# Redesigning a nanobody against a Streptomyces DUF6197 protein

The target was a DUF6197 family protein from Streptomyces.

Target sequence: MTPEEILNSAADIIRRDGWYQGDNDNGDSSRGPVCLMGAIGRACTGNSRASIVDTMGDFEPGWEAAGDAVQRVVATIGTDYVGNWNDRRERTAEDVLLTLKKAAND

Starting nanobody, numbered sequentially along the chain: QVQLVESGGGSVQAGGSLRLSCVASGDTFSIYAMGWFRQAPGKEREGVAALITEDGKTYYADSVKGRFTVSLDNAKNTVYLQMNSLKPEDTALYYCAALAVRGSYSSYYNFIIYWGQGTQVTVSA

This is the structural model for those sequences.
Amino acid sequence: MTPEEILNSAADIIRRDGWYQGDNDNGDSSRGPVCLMGAIGRACTGNSRASIVDTMGDFEPGWEAAGDAVQRVVATIGTDYVGNWNDRRERTAEDVLLTLKKAAND
Amino acid sequence: QVQLVESGGGSVQAGGSLRLSCVASGDTFSIYAMGWFRQAPGKEREGVAALITEDGKTYYADSVKGRFTVSLDNAKNTVYLQMNSLKPEDTALYYCAALAVRGSYSSYYNFIIYWGQGTQVTVSA
């Protein structure tokens, strides 16, 4: 998957499964609501708690694309504390979907 | 934010050696792992070598095992890639990467990868 495909898939996952604040997911790592980072993890692996680090030692195709996808989000929101940004009280699912769309088009 | 600056690239003949350096600055306390990736023209970026900063555990792509060594100088926040027995197929733009841990309000973690701008390695037959 390209970074663009990952970001678009993450947006589709949030639309399908719901948006979550306070953790990667609500406890259902494959189908439950997800935060922004959890959506990217599910897009790449099917698991909203999967870490990019888990693939680093294997050098599997696509984990560097996941890293690049996250960096596009960082550039879009202006902070590398993506979880804190997702969890702000005023944040909405629409903010997150717009961010993913903007990051995918950059 | 973490900034990475690579150096040490250049041109060598096959069988030669180069040593790449990557200096990390900024929020370096959060760095969990550092490593090297490369991209040859017309190819996808591929992993070369990585090191976990806490315990020094290393990982290598099969194509470079026994020829390349990754190492870390924690005092200088610098990762090195010693490249020996270089081959023409090692020709690529080499990127330093750092994996940083970021926390959130709810104590879950996310990992952010940072990239350097790259340093060119060219190996002639």

Every structure and binding outcome described here came from a computer prediction, not an experiment.

## Trial 1: R102W and I113S

Both replacements fell in the binder's CDR3 loop. The starting design had no reliable docked position, so neither Arg102 nor Ile113 had known partners. The pair ranked lower. Its placement was also uncertain, leaving no contacts to explain why.

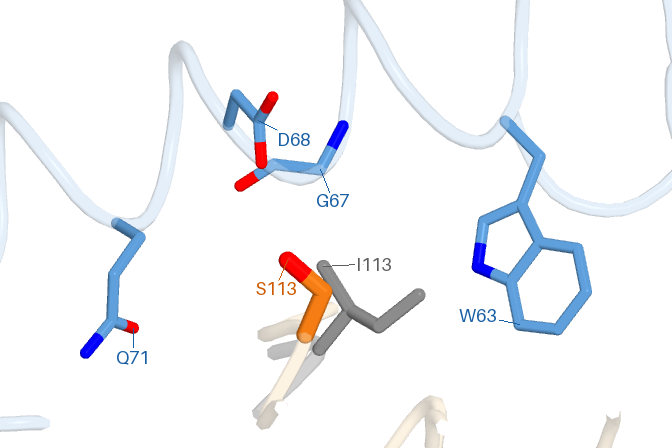
I113S near target Trp63, Gly67, Asp68 and Gln71, with the old side chain in gray, the new one in orange and target residues in blue. Each close-up shows one of several predicted models, with close polar atoms joined by dashes; the text counts only contacts that most of the models share.

## Trial 2: Y105G, S106T and Y114W

These CDR3 replacements removed one ring, added a methyl group and enlarged another ring, all at positions without established contacts. The variant ranked level with the incumbent, which stayed. It did settle into a pose: Thr106 made backbone hydrogen bonds with target Ser51 and Ile52, Trp114 lay against target Gln71 and Asp80, and Gly105 found no lasting partner.

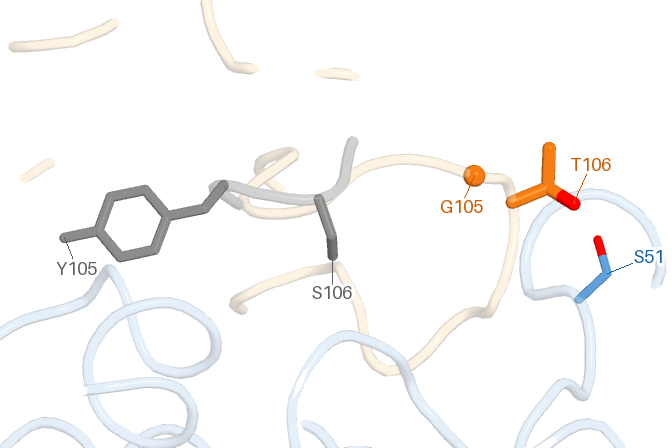
S106T and Y105G near target Ser51, with the old binder superimposed on the new pose.

## Trial 3: S106A

This replacement stripped the hydroxyl from binder Ser106, whose partners were unknown. It was predicted to be tolerated but brought no gain, and the docking remained unresolved.

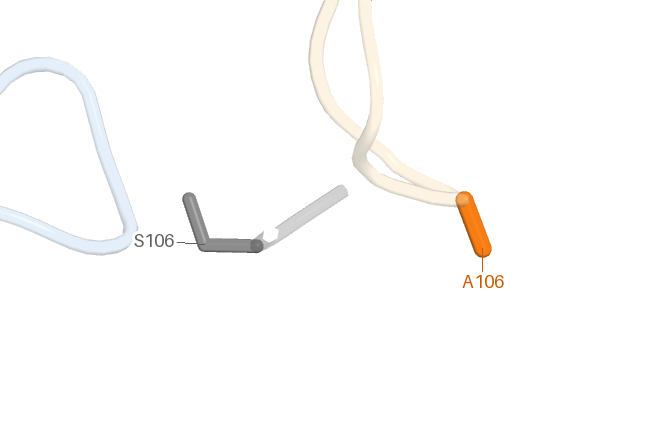
S106A, with the old binder overlaid on the new pose and no target residue near enough to draw.

## Trial 4: D27L, Y105Q and F111V

The binder lost a charge in CDR1 and two aromatic rings in CDR3, none with defined contacts. The combination was expected to hurt. No dependable pose emerged to point to a cause.

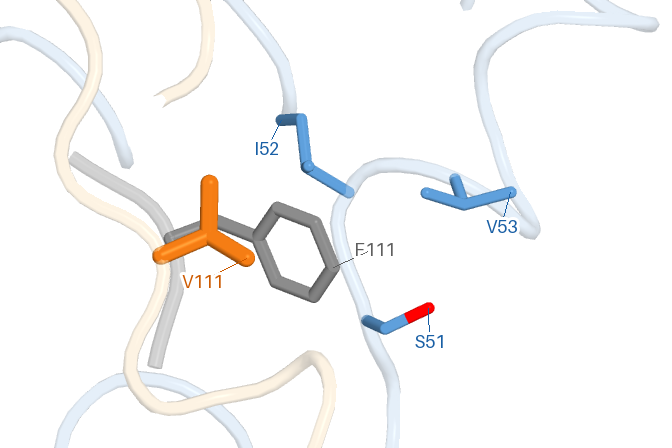
F111V near target Ser51, Ile52 and Val53.

## Trial 5: R102T and Y114N

Two large CDR3 residues, still without assigned partners, became small and polar. The result was a predicted loss, and the model was too uncertain to explain it.

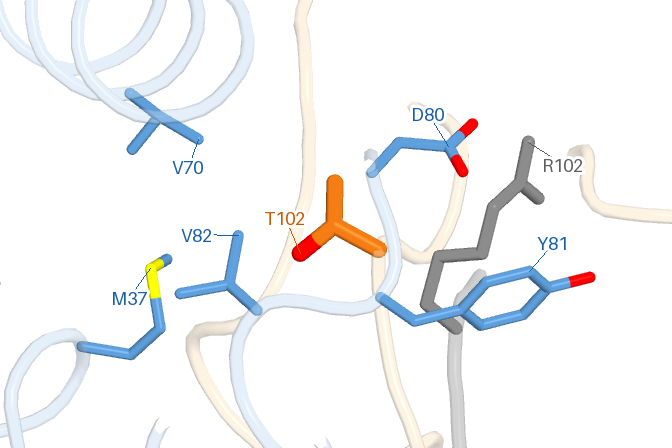
R102T near target Met37, Val70, Asp80, Tyr81 and Val82.

## Trial 6: L99R

A long, charged side chain replaced Leu99 in CDR3, whose surroundings were not yet defined. This variant was predicted to bind worse. It could not be placed reliably either, but the lone change suggested that arginine suited the position less well than leucine.

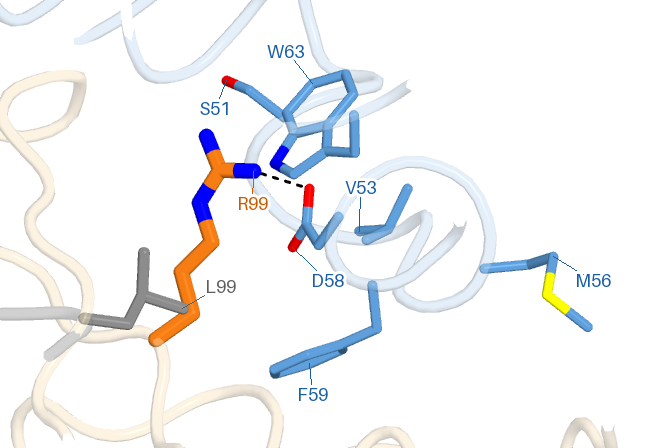
L99R near target Ser51, Val53, Met56, Asp58, Phe59 and Trp63.

## Trial 7: G103A and Y114N

CDR3 gained a methyl group at Gly103 and lost the ring of Tyr114, neither of which had known contacts. The pair ranked below the incumbent, with no trustworthy interface to interpret.

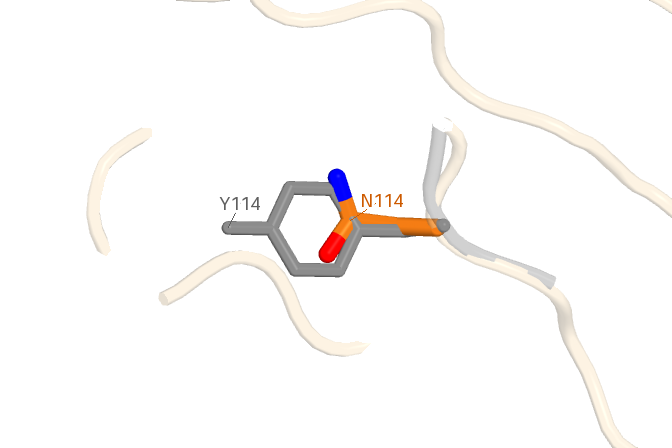
Y114N, with the old binder superimposed on the new pose and no target residue within drawing range.

## Trial 8: F111W

Binder Phe111, in CDR3 and without a defined partner, was exchanged for the larger tryptophan. This was a predicted gain, and the variant became the incumbent.

The nanobody now docked convincingly, with Trp111 against target Met37, Ile52, Ala66, Gly67 and Val70. Alanine and glycine leave room on a helix surface, and the broad indole ring probably filled that space while reaching the greasy side chains around it.

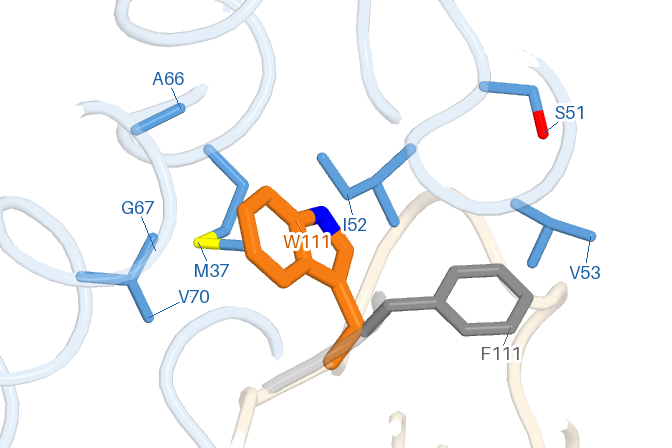
F111W among target Met37, Ser51, Ile52, Val53, Ala66, Gly67 and Val70.

## Trial 9: L99S

Binder Leu99, which rested on target Ile52, Val53 and Met56, was shortened to serine. The replacement was predicted to be damaging, and the pose became uncertain again. Like arginine earlier, serine was probably a poor match for this hydrophobic patch.

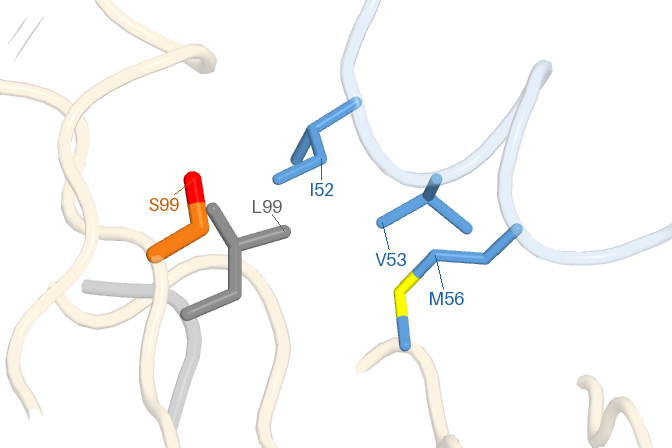
L99S beside target Ile52, Val53 and Met56.

## Trial 10: R102I and Y108L

In CDR3, Arg102 lay against target Asp80 and Tyr81 and formed a salt bridge with the aspartate, while Tyr108 only grazed target Asn24 and Ser51. Making both aliphatic left the ranking about the same, and the incumbent stayed.

Ile102 kept both neighbors without the salt bridge, Leu108 leaned on Ser51, and binder Ile113 lost touch with target Ile52. The charge pair appeared dispensable here.

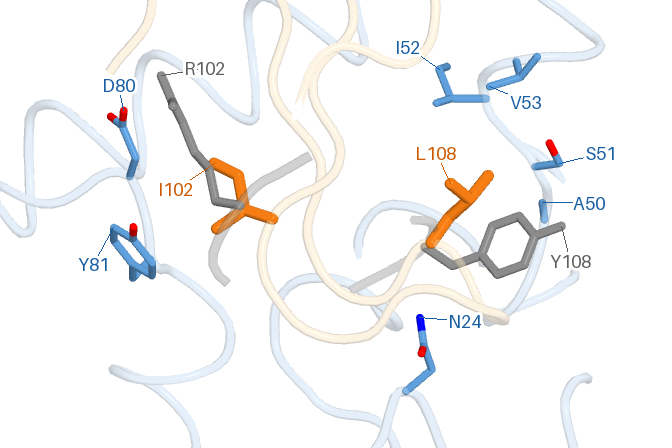
Y108L and R102I with target Asn24, Ala50, Ser51, Ile52, Val53, Asp80 and Tyr81.

## Trial 11: R102F, G103S and Y114L

These CDR3 replacements faced one target loop: Arg102 met Asp80 and Tyr81, Gly103 brushed Tyr81, and Tyr114 hydrogen-bonded to Asp80. The variant ranked far lower and had no reliable pose. Removing both polar partners of Asp80 may have been too much, or serine may have restricted a bend that glycine allowed.

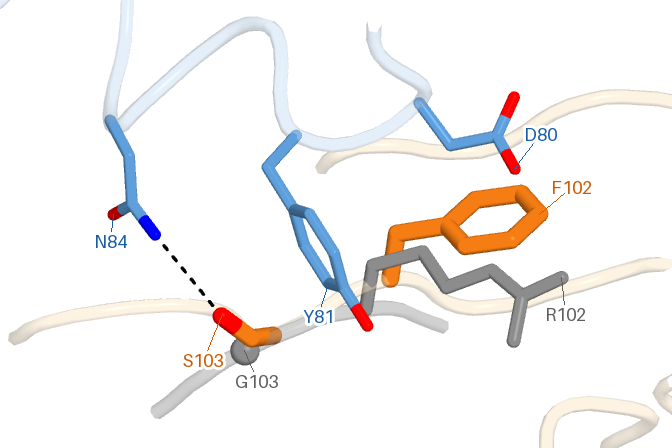
R102F and G103S near target Asp80, Tyr81 and Asn84.

## Trial 12: Y59K and Y109R

Binder Tyr59, in CDR2, touched target Gly57. Tyr109, in CDR3, lay on target Asn24 and Gly83 and hydrogen-bonded to Asp87. Giving both a positive charge was predicted to be neutral, and neither replacement was kept.

Lys59 still touched Gly57 and formed a salt bridge with target Asp58. Arg109 formed another with Asp87 while contacting target Asp23, Asn24 and Cys35. Surface salt bridges often barely repay the cost of displacing water, which may explain the standstill.

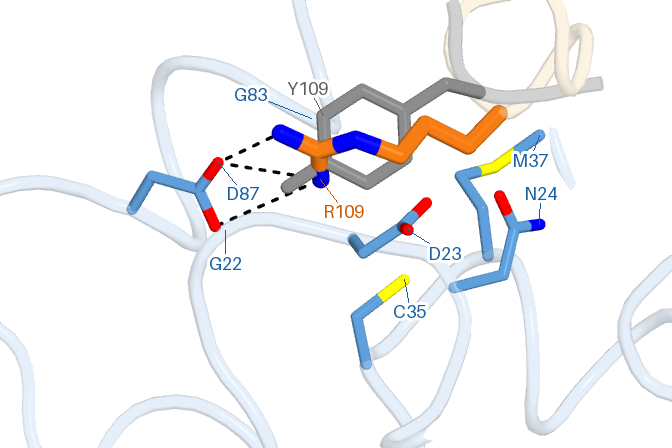
Y109R with target Gly22, Asp23, Asn24, Cys35, Met37, Gly83 and Asp87.

## Trial 13: N110R

Arginine replaced CDR3's Asn110, which touched target Tyr81 and hydrogen-bonded to Asn84 and the backbone of Val82 and Gly83. The predicted loss was large, and the docking was no longer dependable. A short amide can meet backbone groups at close range, a geometry the much longer arginine probably could not reproduce.

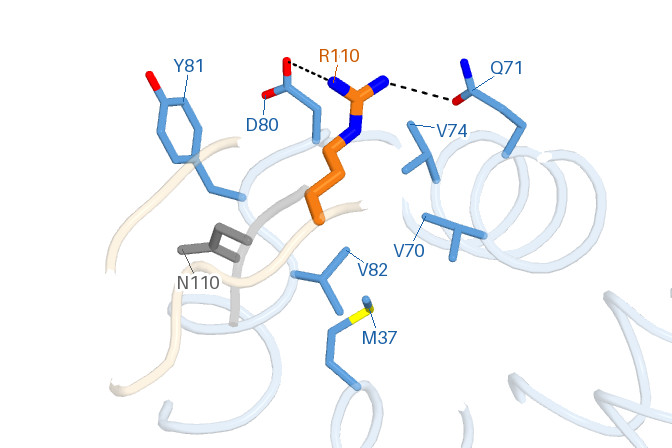
N110R near target Met37, Val70, Gln71, Val74, Asp80, Tyr81 and Val82.

## Trial 14: Y32F, Y59L and A97M

Tyr32 in CDR1 touched target Val53, Tyr59 in CDR2 touched target Gly57, and Ala97 in CDR3 had no consistent partner. The more hydrophobic trio was predicted to bind better and was carried forward.

Phe32 and Leu59 kept those neighbors, while Met97 reached target Met56 and Trp63. Extra nonpolar coverage was a plausible reason, although no replacement was tested alone.

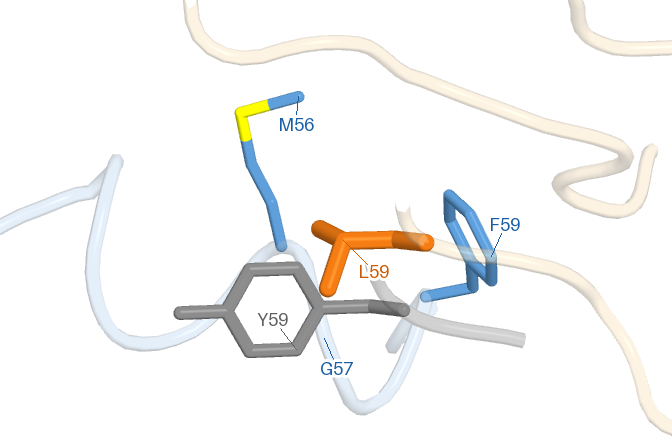
Y59L beside target Met56, Gly57 and Phe59.

## Trial 15: L59Y, W111F and I112D

Binder Leu59, on target Gly57, and Trp111, in its hollow by target Met37 and Val70, reverted to their starting residues. Binder Ile112, which contacted target Gln71, Val74 and Asp80, became aspartate. Together they were expected to hurt badly.

The pose changed. Tyr59 met target Met56, Phe59, Glu60 and Trp63, but Phe111 retained only target Ile52 and Asp112 held nothing steadily. Shrinking the ring and placing an acid near Asp80 could both have contributed.

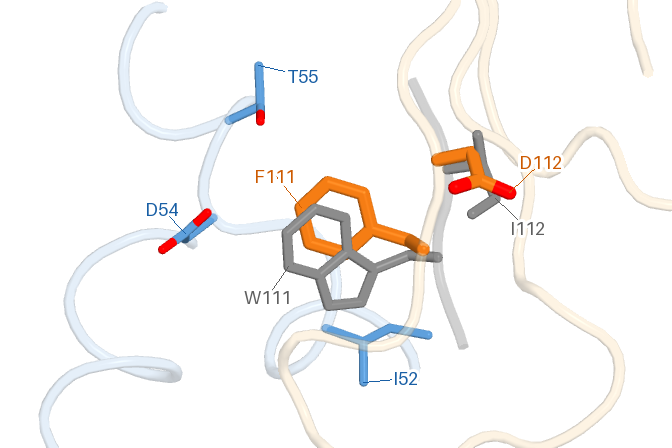
W111F and I112D with target Ile52, Asp54 and Thr55, the old binder overlaid on the new pose.

## Trial 16: A100V and Y108H

Neither Ala100 nor Tyr108, both in CDR3, had a stable target contact in the incumbent. With valine and histidine in their places, the design ranked far higher and became the new incumbent.

His108 nestled against target Gly22, Asp23, Cys35, Gly83 and Asp87, hydrogen-bonding to Asp87 and the Gly83 backbone. Binder Asn110 gained target Met37 and a hydrogen bond to the Asp80 backbone, and framework Arg45 reached target Glu64, though Met97 lost Trp63. The compact, polar imidazole seemed to suit its site, but Val100, still without a steady contact, may have helped by shaping the loop.

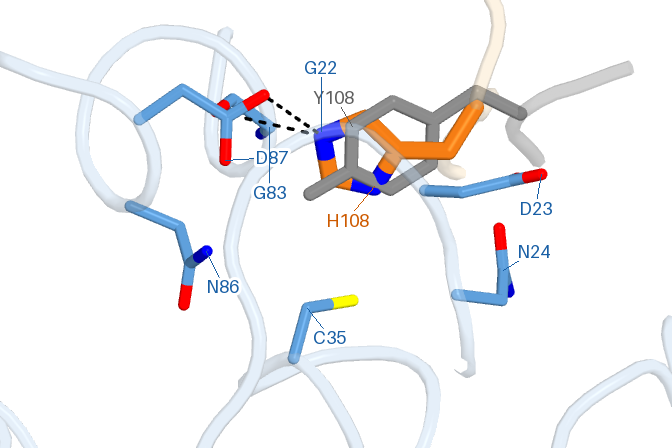
Y108H among target Gly22, Asp23, Asn24, Cys35, Gly83, Asn86 and Asp87.

## Trial 17: L59E and L99N

Binder Leu59 now covered target Met56, Gly57 and Phe59, while Leu99 covered target Ile52, Val53 and Met56. Making both polar gave a predicted loss.

Glu59 kept only Gly57 and Asn99 only Ile52, and binder Ala50, Trp111 and Ile112 also shed contacts. Uncovering the hydrophobic surface around Met56 was the likely cost.

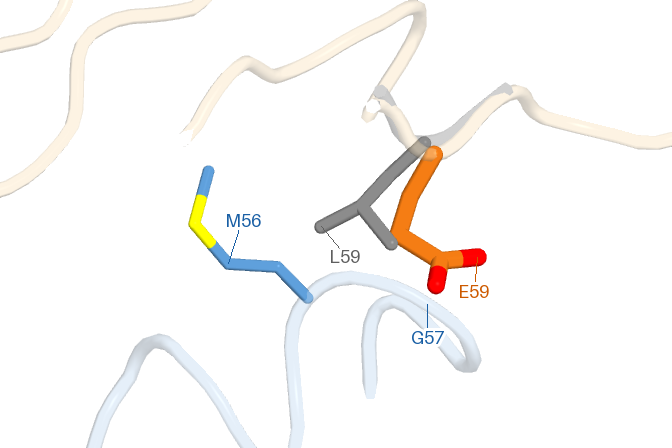
L59E near target Met56 and Gly57, with the old binder superimposed on the new pose.

## Trial 18: A50Y, L59V and Y114G

In CDR2, Ala50 touched target Phe59 and Leu59 spanned target Met56, Gly57 and Phe59. In CDR3, Tyr114 lay on target Gln71 and hydrogen-bonded to Asp80. The variant was predicted to bind much worse.

Tyr50 reached Met56 and hydrogen-bonded to the Gly57 backbone, but Val59 and Gly114 made no lasting contacts. Binder Asp27 and Asn110 lost hydrogen bonds to target Tyr81 and Gly83, respectively. The new tyrosine apparently could not offset these losses, and its bulk may have added to them.

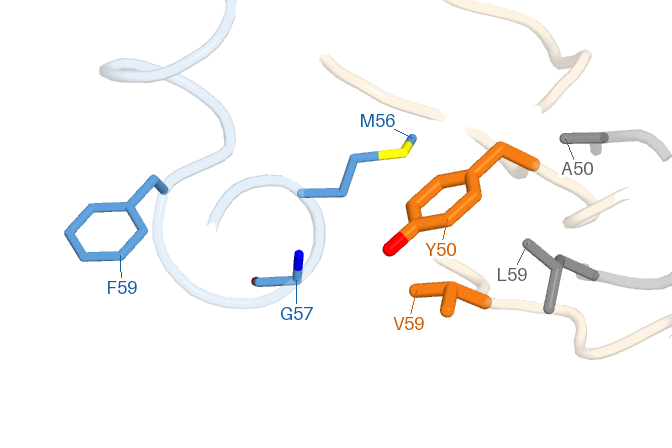
A50Y and L59V with target Met56, Gly57 and Phe59.

## Trial 19: K57R and H108Y

Lys57 in CDR2, which had no regular partner, became arginine, while His108 in CDR3, bonded to target Gly83 and Asp87, returned to tyrosine. The ranking was essentially unchanged, so the incumbent stayed.

Arg57 also found no steady partner, Tyr108 touched only target Val53, and binder Asn110 lost target Met37. The contacts did not explain why giving up the histidine network cost so little, and the result cautioned against crediting His108 alone for the earlier gain.

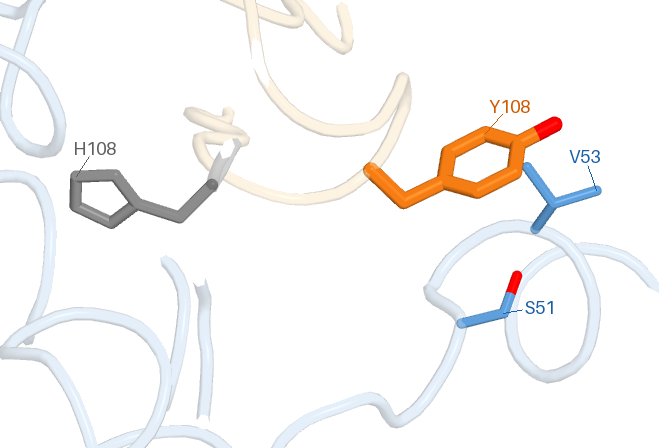
H108Y near target Ser51 and Val53, with the old binder overlaid on the new pose.

## The final design

The best design came from trial 16 and carried Y32F, Y59L, A97M, A100V, Y108H and F111W. It ranked far higher than the start and had a confidently modelled interface.

Final sequence: QVQLVESGGGSVQAGGSLRLSCVASGDTFSIFAMGWFRQAPGKEREGVAALITEDGKTLYADSVKGRFTVSLDNAKNTVYLQMNSLKPEDTALYYCMALVVRGSYSSHYNWIIYWGQGTQVTVSA

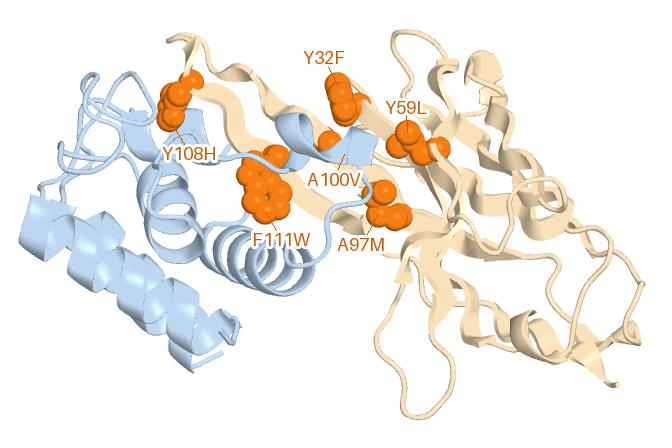
The final complex, with the target in pale blue, the binder in pale orange and side chains that differ from the start as orange spheres.

## What this target wants from a binder

The predictions favored a large aromatic anchor at binder position 111, where tryptophan filled the hollow lined by target Met37, Ile52, Trp63, Ala66, Gly67 and Val70. They also favored nonpolar cover over target Ile52, Val53, Met56 and Phe59, most clearly from Leu99, supported by Phe32, Leu59 and Met97.

Along the target stretch from Asp80 to Gly83, they favored a short hydrogen-bonding residue, Asn110. Ile112 and Tyr114 added contacts with target Gln71 and Asp80, although their value was never isolated. Val100 and His108 were advantageous as a pair, but histidine did not appear essential.

The clearest things to avoid were polar or charged residues at binder position 99, a smaller side chain at 111 and arginine at 110. Combinations that added an acid at 112 or removed the ring at 114 also ranked lower, and extra surface salt bridges brought no predicted gain.